Changing a minibinder against a bacterial MGMT family protein

The target, a bacterial MGMT family protein: MYSLNLKRKGNCFEEVYKVVRNIPEGKVMTYGQISRILGISPRTVGWALHSNKDPVNVPCHRVVNKDGRIAPGYVFGGQGEQRMKLISEGIEFIDDCHVNKSFIVC

The starting binder, 92 residues long: SNAPPVKILEELLDDDYYAPDPDEMIRKSKKRARKLAKAVKDPEIKALAEQALDLFNQLEEAHKNGASDSEKEAIMQQIDAIEKQIAELLAQ

Predicted structure:
């Protein structure tokens, strides 16, 4: 049945934040992984992370795209800041803006 | 466009968060929804793609007017439901 997986009660942003809170330091998730866990579009995941008001407790810097690319407009200081946070957590990059995919949680 | 509707839908739902802000997300999504409506021959799928485009316009207006996260979430839920319906119809 199509509609049951899309039933959300106006809390989908908070559901995104709950998933993101549980991403371990030294790992990342993708927008698509969160999308599949919650049954919402990756666009909605991205918008929730852009609206995050608590980056200390909701580490949205640990979310990357399917290729491991960090956000060009990371809202808490830009792409360079996201890169520096991830490096400080032990994440390895394959170029200036893509994390090594081995760091994506299973 | 020569792209098949399934590929255009995949682009609309793609796991590539490029937009630095919601306005860019809306702009890209509207472009892809228009492309999908143009590419499909099935009038039901075409009408759904046009409904999604109208909801993206509503989302844009809500964002511009400072609507609550709850109001914007509700609009996004409707868009996500429509995109899932399109995906199911295209898979038949």
């Amino acid at each position: 049945m199509y509609s049951l997986n899309l039933k959300r009660k106006g809390n989908c942003f908070e559901e995104v934040y709950k998933v993101v809170r549980n991403i371990p330091e030294g790992k990342v998730m993708t927008y698509g992984q969160i999308s599949r866990i919650l049954g919402i579009s990756p666009r909605t995941v991205g918008w929730a992370l852009h609206s995050n008001k608590d980056p200390v407790n909701v580490p949205c810097h640990r979310v990357v795209n399917k290729d491991g690319r960090i956000a060009p407009g990371y809202v808490f200081g830009g792409q360079g800041e996201q890169r520096m946070k991830l490096i400080s957590e032990g994440i390895e990059f394959i170029d200036d803006c893509h994390v090594n995919k081995s760091f994506i949680v299973c | 466009s020569n792209a098949p509707p399934v590929k255009i839908l995949e682009e609309l739902l793609d796991d590539d968060y490029y937009a630095p802000d919601p306005d860019e997300m809306i702009r890209k999504s509207k472009k892809r929804a228009r492309k999908l409506a143009k590419a499909v021959k099935d009038p039901e799928i075409k009408a759904l793609a046009e409904q999604a485009l109208d909801l993206f316009n509503q989302l844009e207006e809500a964002h511009k007017n400072g609507a609550s996260d709850s109001e914007k979430e509700a609009i996004m839920q409707q868009i996500d439901a429509i995109e899932k319906q399109i995906a199911e119809l295209l898979a038949q």

The site includes the target's helical stretch from Pro42 to Ser51, a patch around Cys12 and Phe13, and loop residues such as Lys66 and Pro72. The binder faces it with a loop and helices 2, 3 and 4. All structures and binding outcomes here are computed, and none is measured in a laboratory.

Each mutant is compared with the baseline, the best design up to that point. Changed residues belong to the binder, and the partners they touch belong to the target.

What happens with valine in place of Ile26, a helix 2 residue resting on the target's Trp47?

Prediction: Computed affinity is essentially unchanged, and the starting design stays the baseline. Valine still reaches Trp47, so the extra carbon of isoleucine seems dispensable.

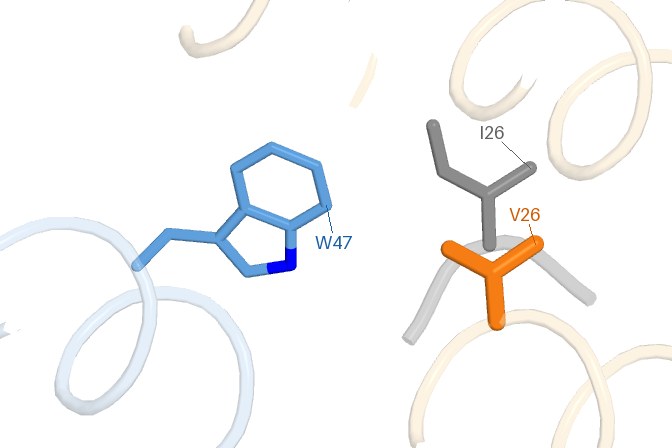
Valine in place of Ile26 beside Trp47, with the old side chain gray, the new one orange and target residues blue. Here and below, any dashes link polar atoms that lie close in one sampled model; a bond that most other predictions lack is treated as absent in the text.

What about isoleucine in place of Arg32, which lies in helix 2 without a steady target partner?

Prediction: The calculation favors this mutant, which becomes the baseline. Isoleucine has no steady partner either. Elsewhere, the binder's Met76 gains contact with the target's Arg43, and its Asp16 approaches the like-charged Asp67. The benefit is presumably indirect, and the contacts do not explain it.

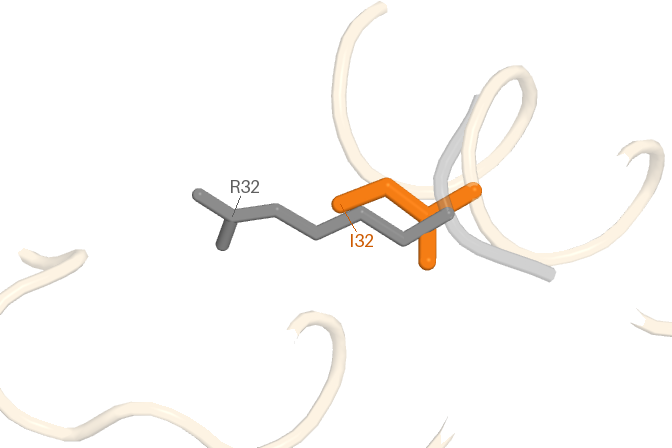
Isoleucine in place of Arg32, with no target residue near enough to draw.

How does the binder fare with isoleucine in place of Ala19, serine in place of Asp21 and glutamine in place of Glu73? In the loop, Ala19 shares a backbone hydrogen bond with the target's Gly73, and Asp21 has no steady partner. Glu73, in helix 4, lies against target residues Gly10 to Phe13, bonding to the backbone of Asn11 and Cys12.

Prediction: Predicted affinity decreases. The bonds to Gly73 and Asn11 disappear, as does the binder's Asp69 salt bridge to Lys53, while Ser21 only grazes His50. Neutral glutamine may grip backbone NH groups less well than glutamate, but no single change can be blamed.

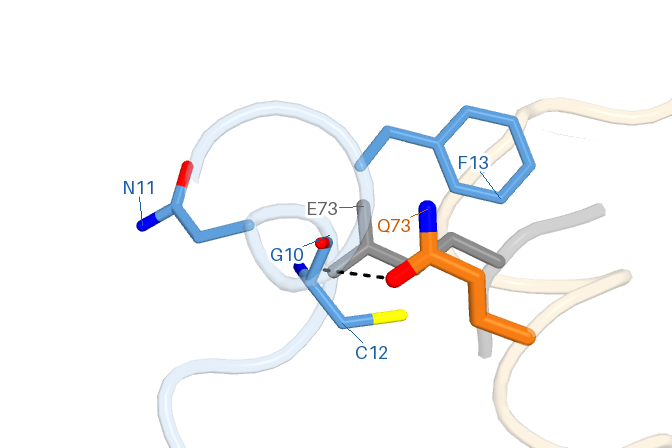
Glutamine in place of Glu73, with target Gly10, Asn11, Cys12 and Phe13.

What follows from serine in place of Asp16, phenylalanine in place of Ala19 and isoleucine in place of Gln77? Asp16 sits near the target's Asp67, Ala19 bonds to Gly73, and Gln77 in helix 4 touches Cys12.

Prediction: The calculation shows no real preference, so the baseline stands. Ser16 removes the charge pairing and touches Lys66, Phe19 trades the backbone bond for contact with Arg69 and Pro72, and Ile77 keeps Cys12. Gains and losses may cancel.

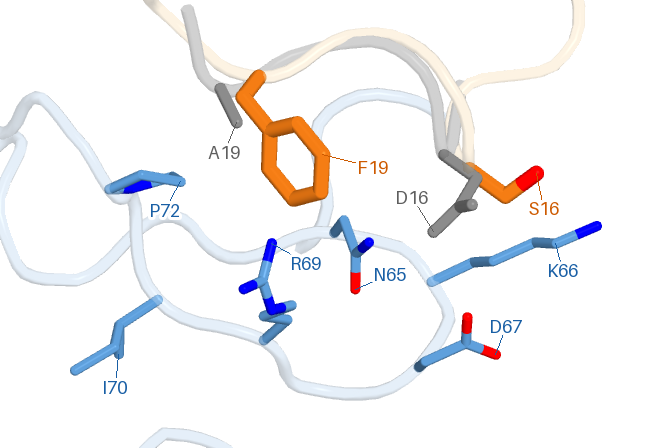
Phenylalanine in place of Ala19 and serine in place of Asp16, with target residues including Lys66, Asp67, Arg69 and Pro72.

What does glutamate in place of Asp80 do? This helix 4 aspartate hydrogen-bonds to the target's Ser41 and Thr44 and forms a salt bridge with Arg43.

Prediction: The mutant is disfavored by the calculation. Glutamate keeps the hydrogen bonds and reaches Tyr2 and Ile40, but loses the salt bridge. Its extra carbon probably carries the charge out of position.

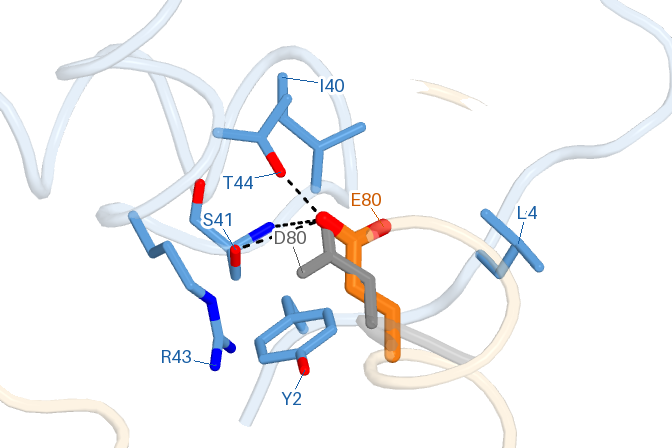
Glutamate in place of Asp80, with target residues including Ser41, Arg43 and Thr44.

What is the effect of proline in place of Leu12, leucine in place of Pro22 and arginine in place of Glu73? Leu12 in helix 1 brushes the target's Arg43, Pro22 in helix 2 rests on Trp47 and His50, and Glu73 holds the Asn11 and Cys12 backbone.

Prediction: Predicted affinity falls sharply, and the complex cannot be modelled reliably. Proline may disrupt helix 1, and arginine cannot accept hydrogen bonds as glutamate does, but these effects are not separated.

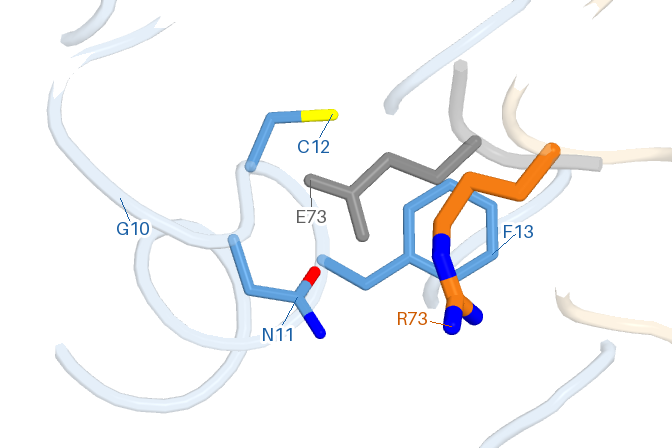
Arginine in place of Glu73, with target residues Gly10 to Phe13.

How about lysine in place of Leu13, tryptophan in place of Asp14 and arginine in place of Pro22? Leu13 in helix 1 grazes the target's Pro42, loop residue Asp14 grazes Lys66, and Pro22 contacts Trp47 and His50.

Prediction: Computed affinity decreases. Arg22 keeps proline's partners and adds hydrogen bonds to His50 and Ser51, while Lys13 and Trp14 only skim Pro42 and Arg43. The binder's Lys72 leaves Trp47. Adding positive charge against a site rich in basic residues may be the cost.

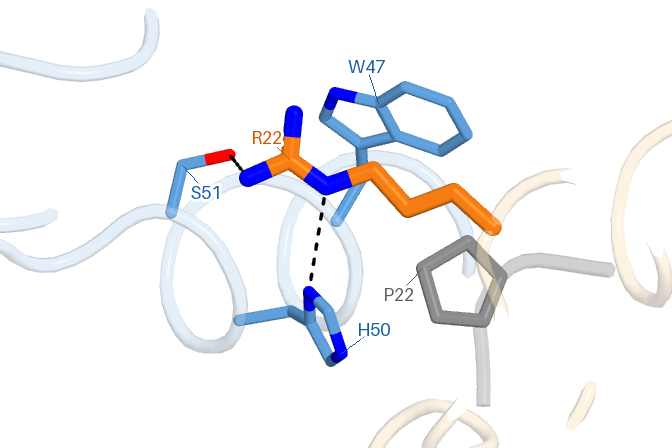
Arginine in place of Pro22, with target Trp47, His50 and Ser51.

What comes of lysine in place of Pro22, the neighbor of the target's Trp47 and His50?

Prediction: Modelled affinity holds about level, and the baseline is retained. Lysine keeps both contacts and hydrogen-bonds to Ser51. The position evidently tolerates a long basic side chain, though an added bond does not guarantee a gain.

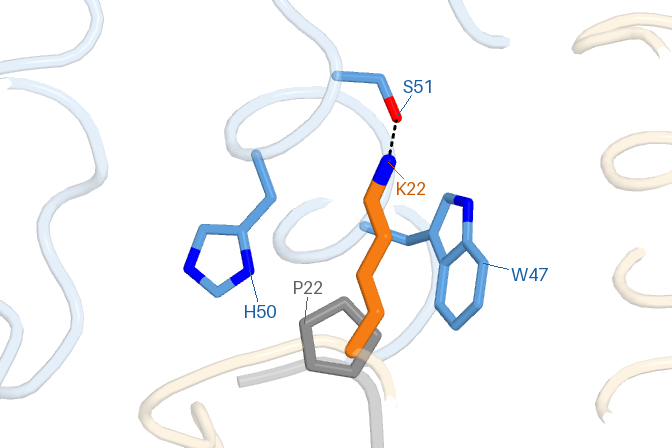
Lysine in place of Pro22, with target Trp47, His50 and Ser51.

What results from leucine in place of Ala19, whose backbone bonds to the target's Gly73?

Prediction: The calculation disfavors it. The bond goes, leucine only brushes Tyr31, Gly46, Trp47 and Ala71, and the binder's Met76 loses Arg43. Leucine may shift the loop without finding firm packing in return.

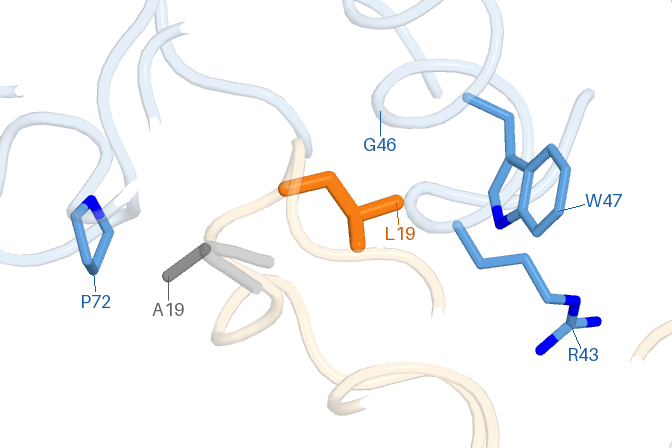
Leucine in place of Ala19, with target Arg43, Gly46, Trp47 and Pro72.

What happens with isoleucine in place of Asp15, leucine in place of Asp21 and tyrosine in place of Asp69? In the loop, Asp15 touches the target's Lys66 and Asp21 has no steady partner. Asp69 in helix 4 contacts Phe13 and forms a salt bridge with Lys53.

Prediction: There is a large decrease in predicted affinity. Ile15 loses Lys66, Leu21 merely grazes His50, and Tyr69 keeps Phe13 without the salt bridge. Removing acids that face lysines is a plausible cause, though their individual shares are unknown.

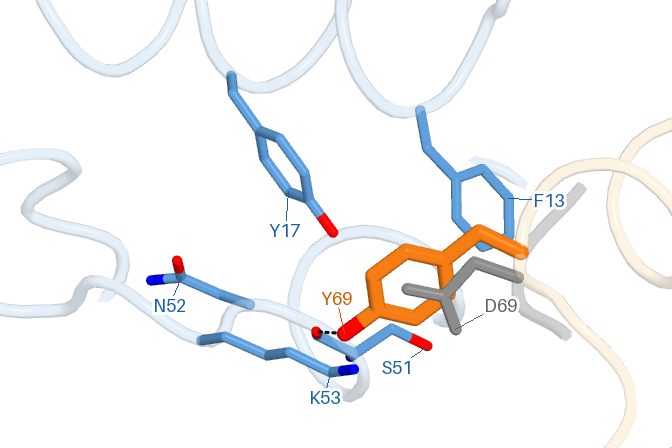
Tyrosine in place of Asp69, with target residues including Phe13, Ser51 and Lys53.

How does a mutant fare with isoleucine in place of Ala19, lysine in place of Pro22 and leucine in place of Met76? Ala19 bonds to the target's Gly73, Pro22 touches Trp47 and His50, and Met76 in helix 4 lies against Arg43, Thr44 and Trp47.

Prediction: Predicted affinity increases, and all three changes enter the baseline. Ile19 now rests on Gly46, Lys22 bonds to Ser51, and Leu76 exchanges Thr44 for Phe13. Leucine may fit well between the aromatic rings of Phe13 and Trp47. Still, Lys22 was neutral alone and Ile19 appeared in a disfavored mutant, so the credit stays with the combination.

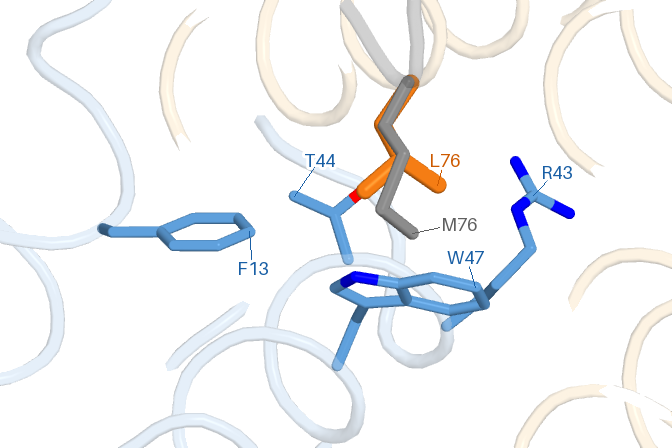
Leucine in place of Met76, with target Phe13, Arg43, Thr44 and Trp47.

What about phenylalanine in place of the binder's Tyr17, a loop residue just brushing the target's Tyr31?

Prediction: Little changes in the calculation, and tyrosine stays. Phe17 has no steady partner, and the binder's Tyr18 loses Pro72. The hydroxyl appears to contribute little.

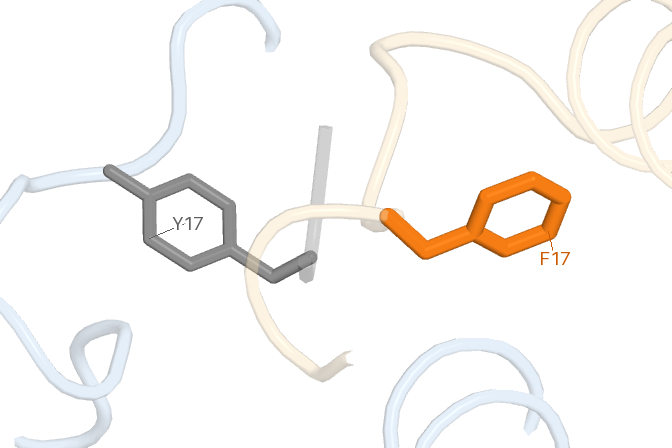
Phenylalanine in place of Tyr17, with the old binder overlaid on the new pose and no target residue near enough to draw.

What follows from glutamate in place of Asp14, proline in place of Asp15 and asparagine in place of Lys84? In this baseline, Asp14 forms a salt bridge with the target's Lys66. Asp15 touches Tyr31 and bonds to the backbone of Gly32 and Lys66, while Lys84 in helix 4 bonds to the Gly39 backbone.

Prediction: The mutant is strongly disfavored by the calculation. Glu14 only grazes Lys66, Pro15 has no steady partner, and Asn84 touches Leu4 instead of Gly39. Losing the loop's polar anchors is a likely reason, although no change is isolated.

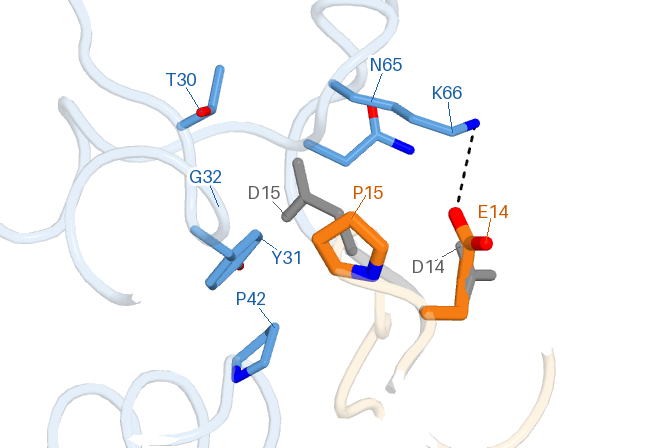
Proline in place of Asp15 and glutamate in place of Asp14, with target residues including Tyr31, Gly32 and Lys66.

What does arginine in place of Leu76 do, where leucine nestles against the target's Phe13, Arg43 and Trp47?

Prediction: Computed affinity drops steeply, with no dependable binding arrangement. A positive charge is probably unwelcome in this largely nonpolar space beside Arg43.

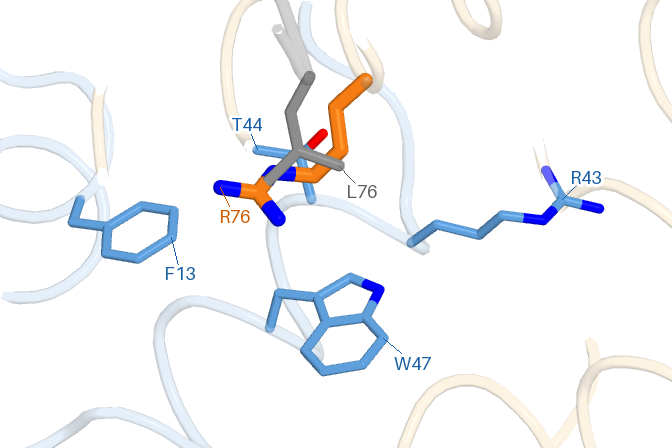
Arginine in place of Leu76, with target Phe13, Arg43, Thr44 and Trp47.

How about serine in place of Glu73, isoleucine in place of Asp80 and asparagine in place of Lys84? Glu73 bonds to the target backbone from Asn11 to Phe13, Asp80 engages Ser41, Arg43 and Thr44, and Lys84 bonds to Gly39.

Prediction: Predicted affinity decreases greatly, and the binder's placement becomes uncertain. Serine is short and isoleucine cannot form side-chain hydrogen bonds, so helix 4 probably loses several anchors together.

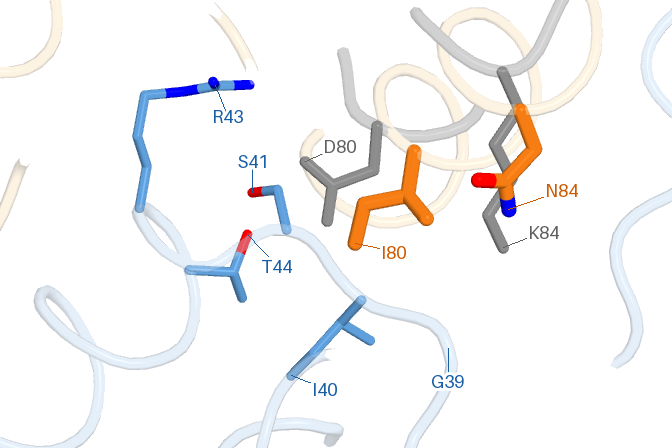
Isoleucine in place of Asp80 and asparagine in place of Lys84, with target residues including Gly39, Ser41, Arg43 and Thr44.

What is the effect of tyrosine in place of Leu76, against the target's Phe13, Arg43 and Trp47?

Prediction: The calculation heavily disfavors it and yields no trustworthy complex. With methionine and leucine accommodated but arginine and tyrosine rejected, this space seems to suit nonpolar side chains of moderate size.

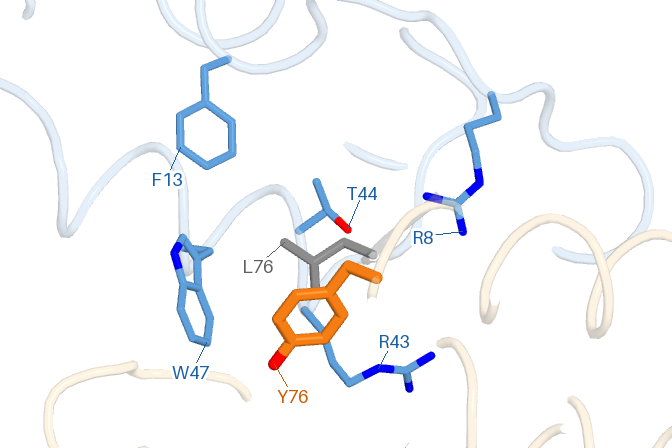
Tyrosine in place of Leu76, with target residues including Phe13, Arg43 and Trp47.

What comes of glutamine in place of Met25, which lies in helix 2 against the target's Arg43 and Trp47?

Prediction: Predicted affinity increases, making this the baseline. Glutamine gives up the Arg43 contact and hydrogen-bonds to Trp47, plausibly through the ring NH. The binder's Asp69 takes over the Ser51 bond from Lys22, and its Pro20 replaces Tyr18 against Pro72. The new Trp47 bond may drive the gain, perhaps helped by these shifts.

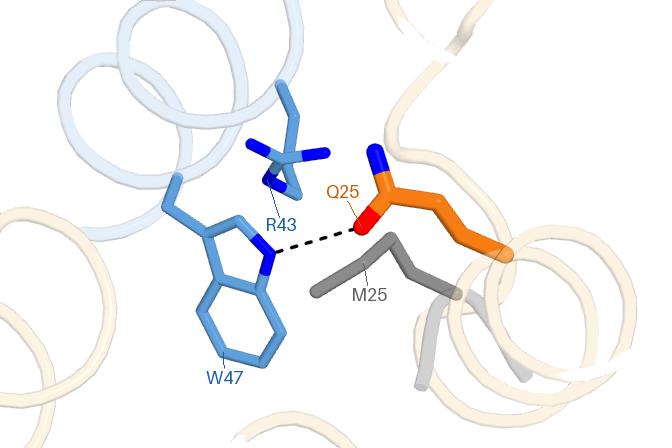
Glutamine in place of Met25, with target Arg43 and Trp47.

This mutant is the best design overall, with a confidently modelled interface and a predicted affinity far above the start's. It carries Ile19, Lys22, Gln25, Ile32 and Leu76.

The final binder: SNAPPVKILEELLDDDYYIPDKDEQIRKSKKIARKLAKAVKDPEIKALAEQALDLFNQLEEAHKNGASDSEKEAILQQIDAIEKQIAELLAQ

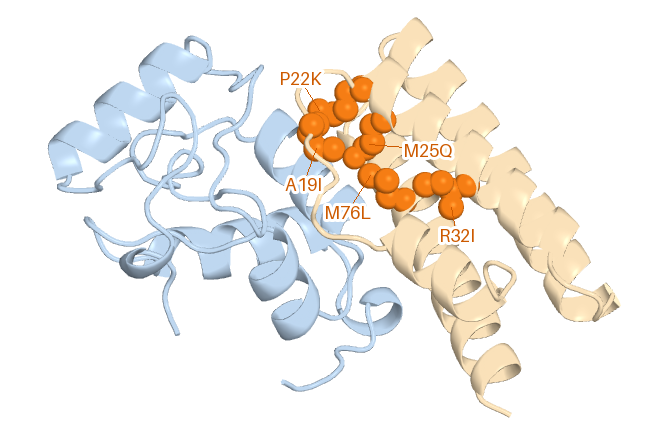
The final complex, with the target pale blue, the binder pale orange and side chains that differ from the start as orange spheres.

The predictions favor a binder that surrounds the target's Trp47. Binder residues Lys22, Ile26, Leu59, His63, Lys72 and Leu76 lie against it, and Gln25 supplies a hydrogen bond. Position 76 does best with a medium-sized nonpolar side chain, while position 22 accepts proline or lysine and position 26 isoleucine or valine. Isoleucine is preferred to arginine at position 32, for reasons that remain unclear.

Around this core, the predictions favor binder acids: Asp80 for the target's Ser41, Arg43 and Thr44, Glu73 for the Cys12 and Phe13 backbone, Asp69 for Lys53, and Asp14 and Asp15 for Lys66 and Gly32. Only Asp80 is tested alone, so the evidence for the others comes from combined changes. The calculations advise against stripping these acids, lengthening Asp80, replacing Ala19 with leucine, or putting arginine or tyrosine at position 76.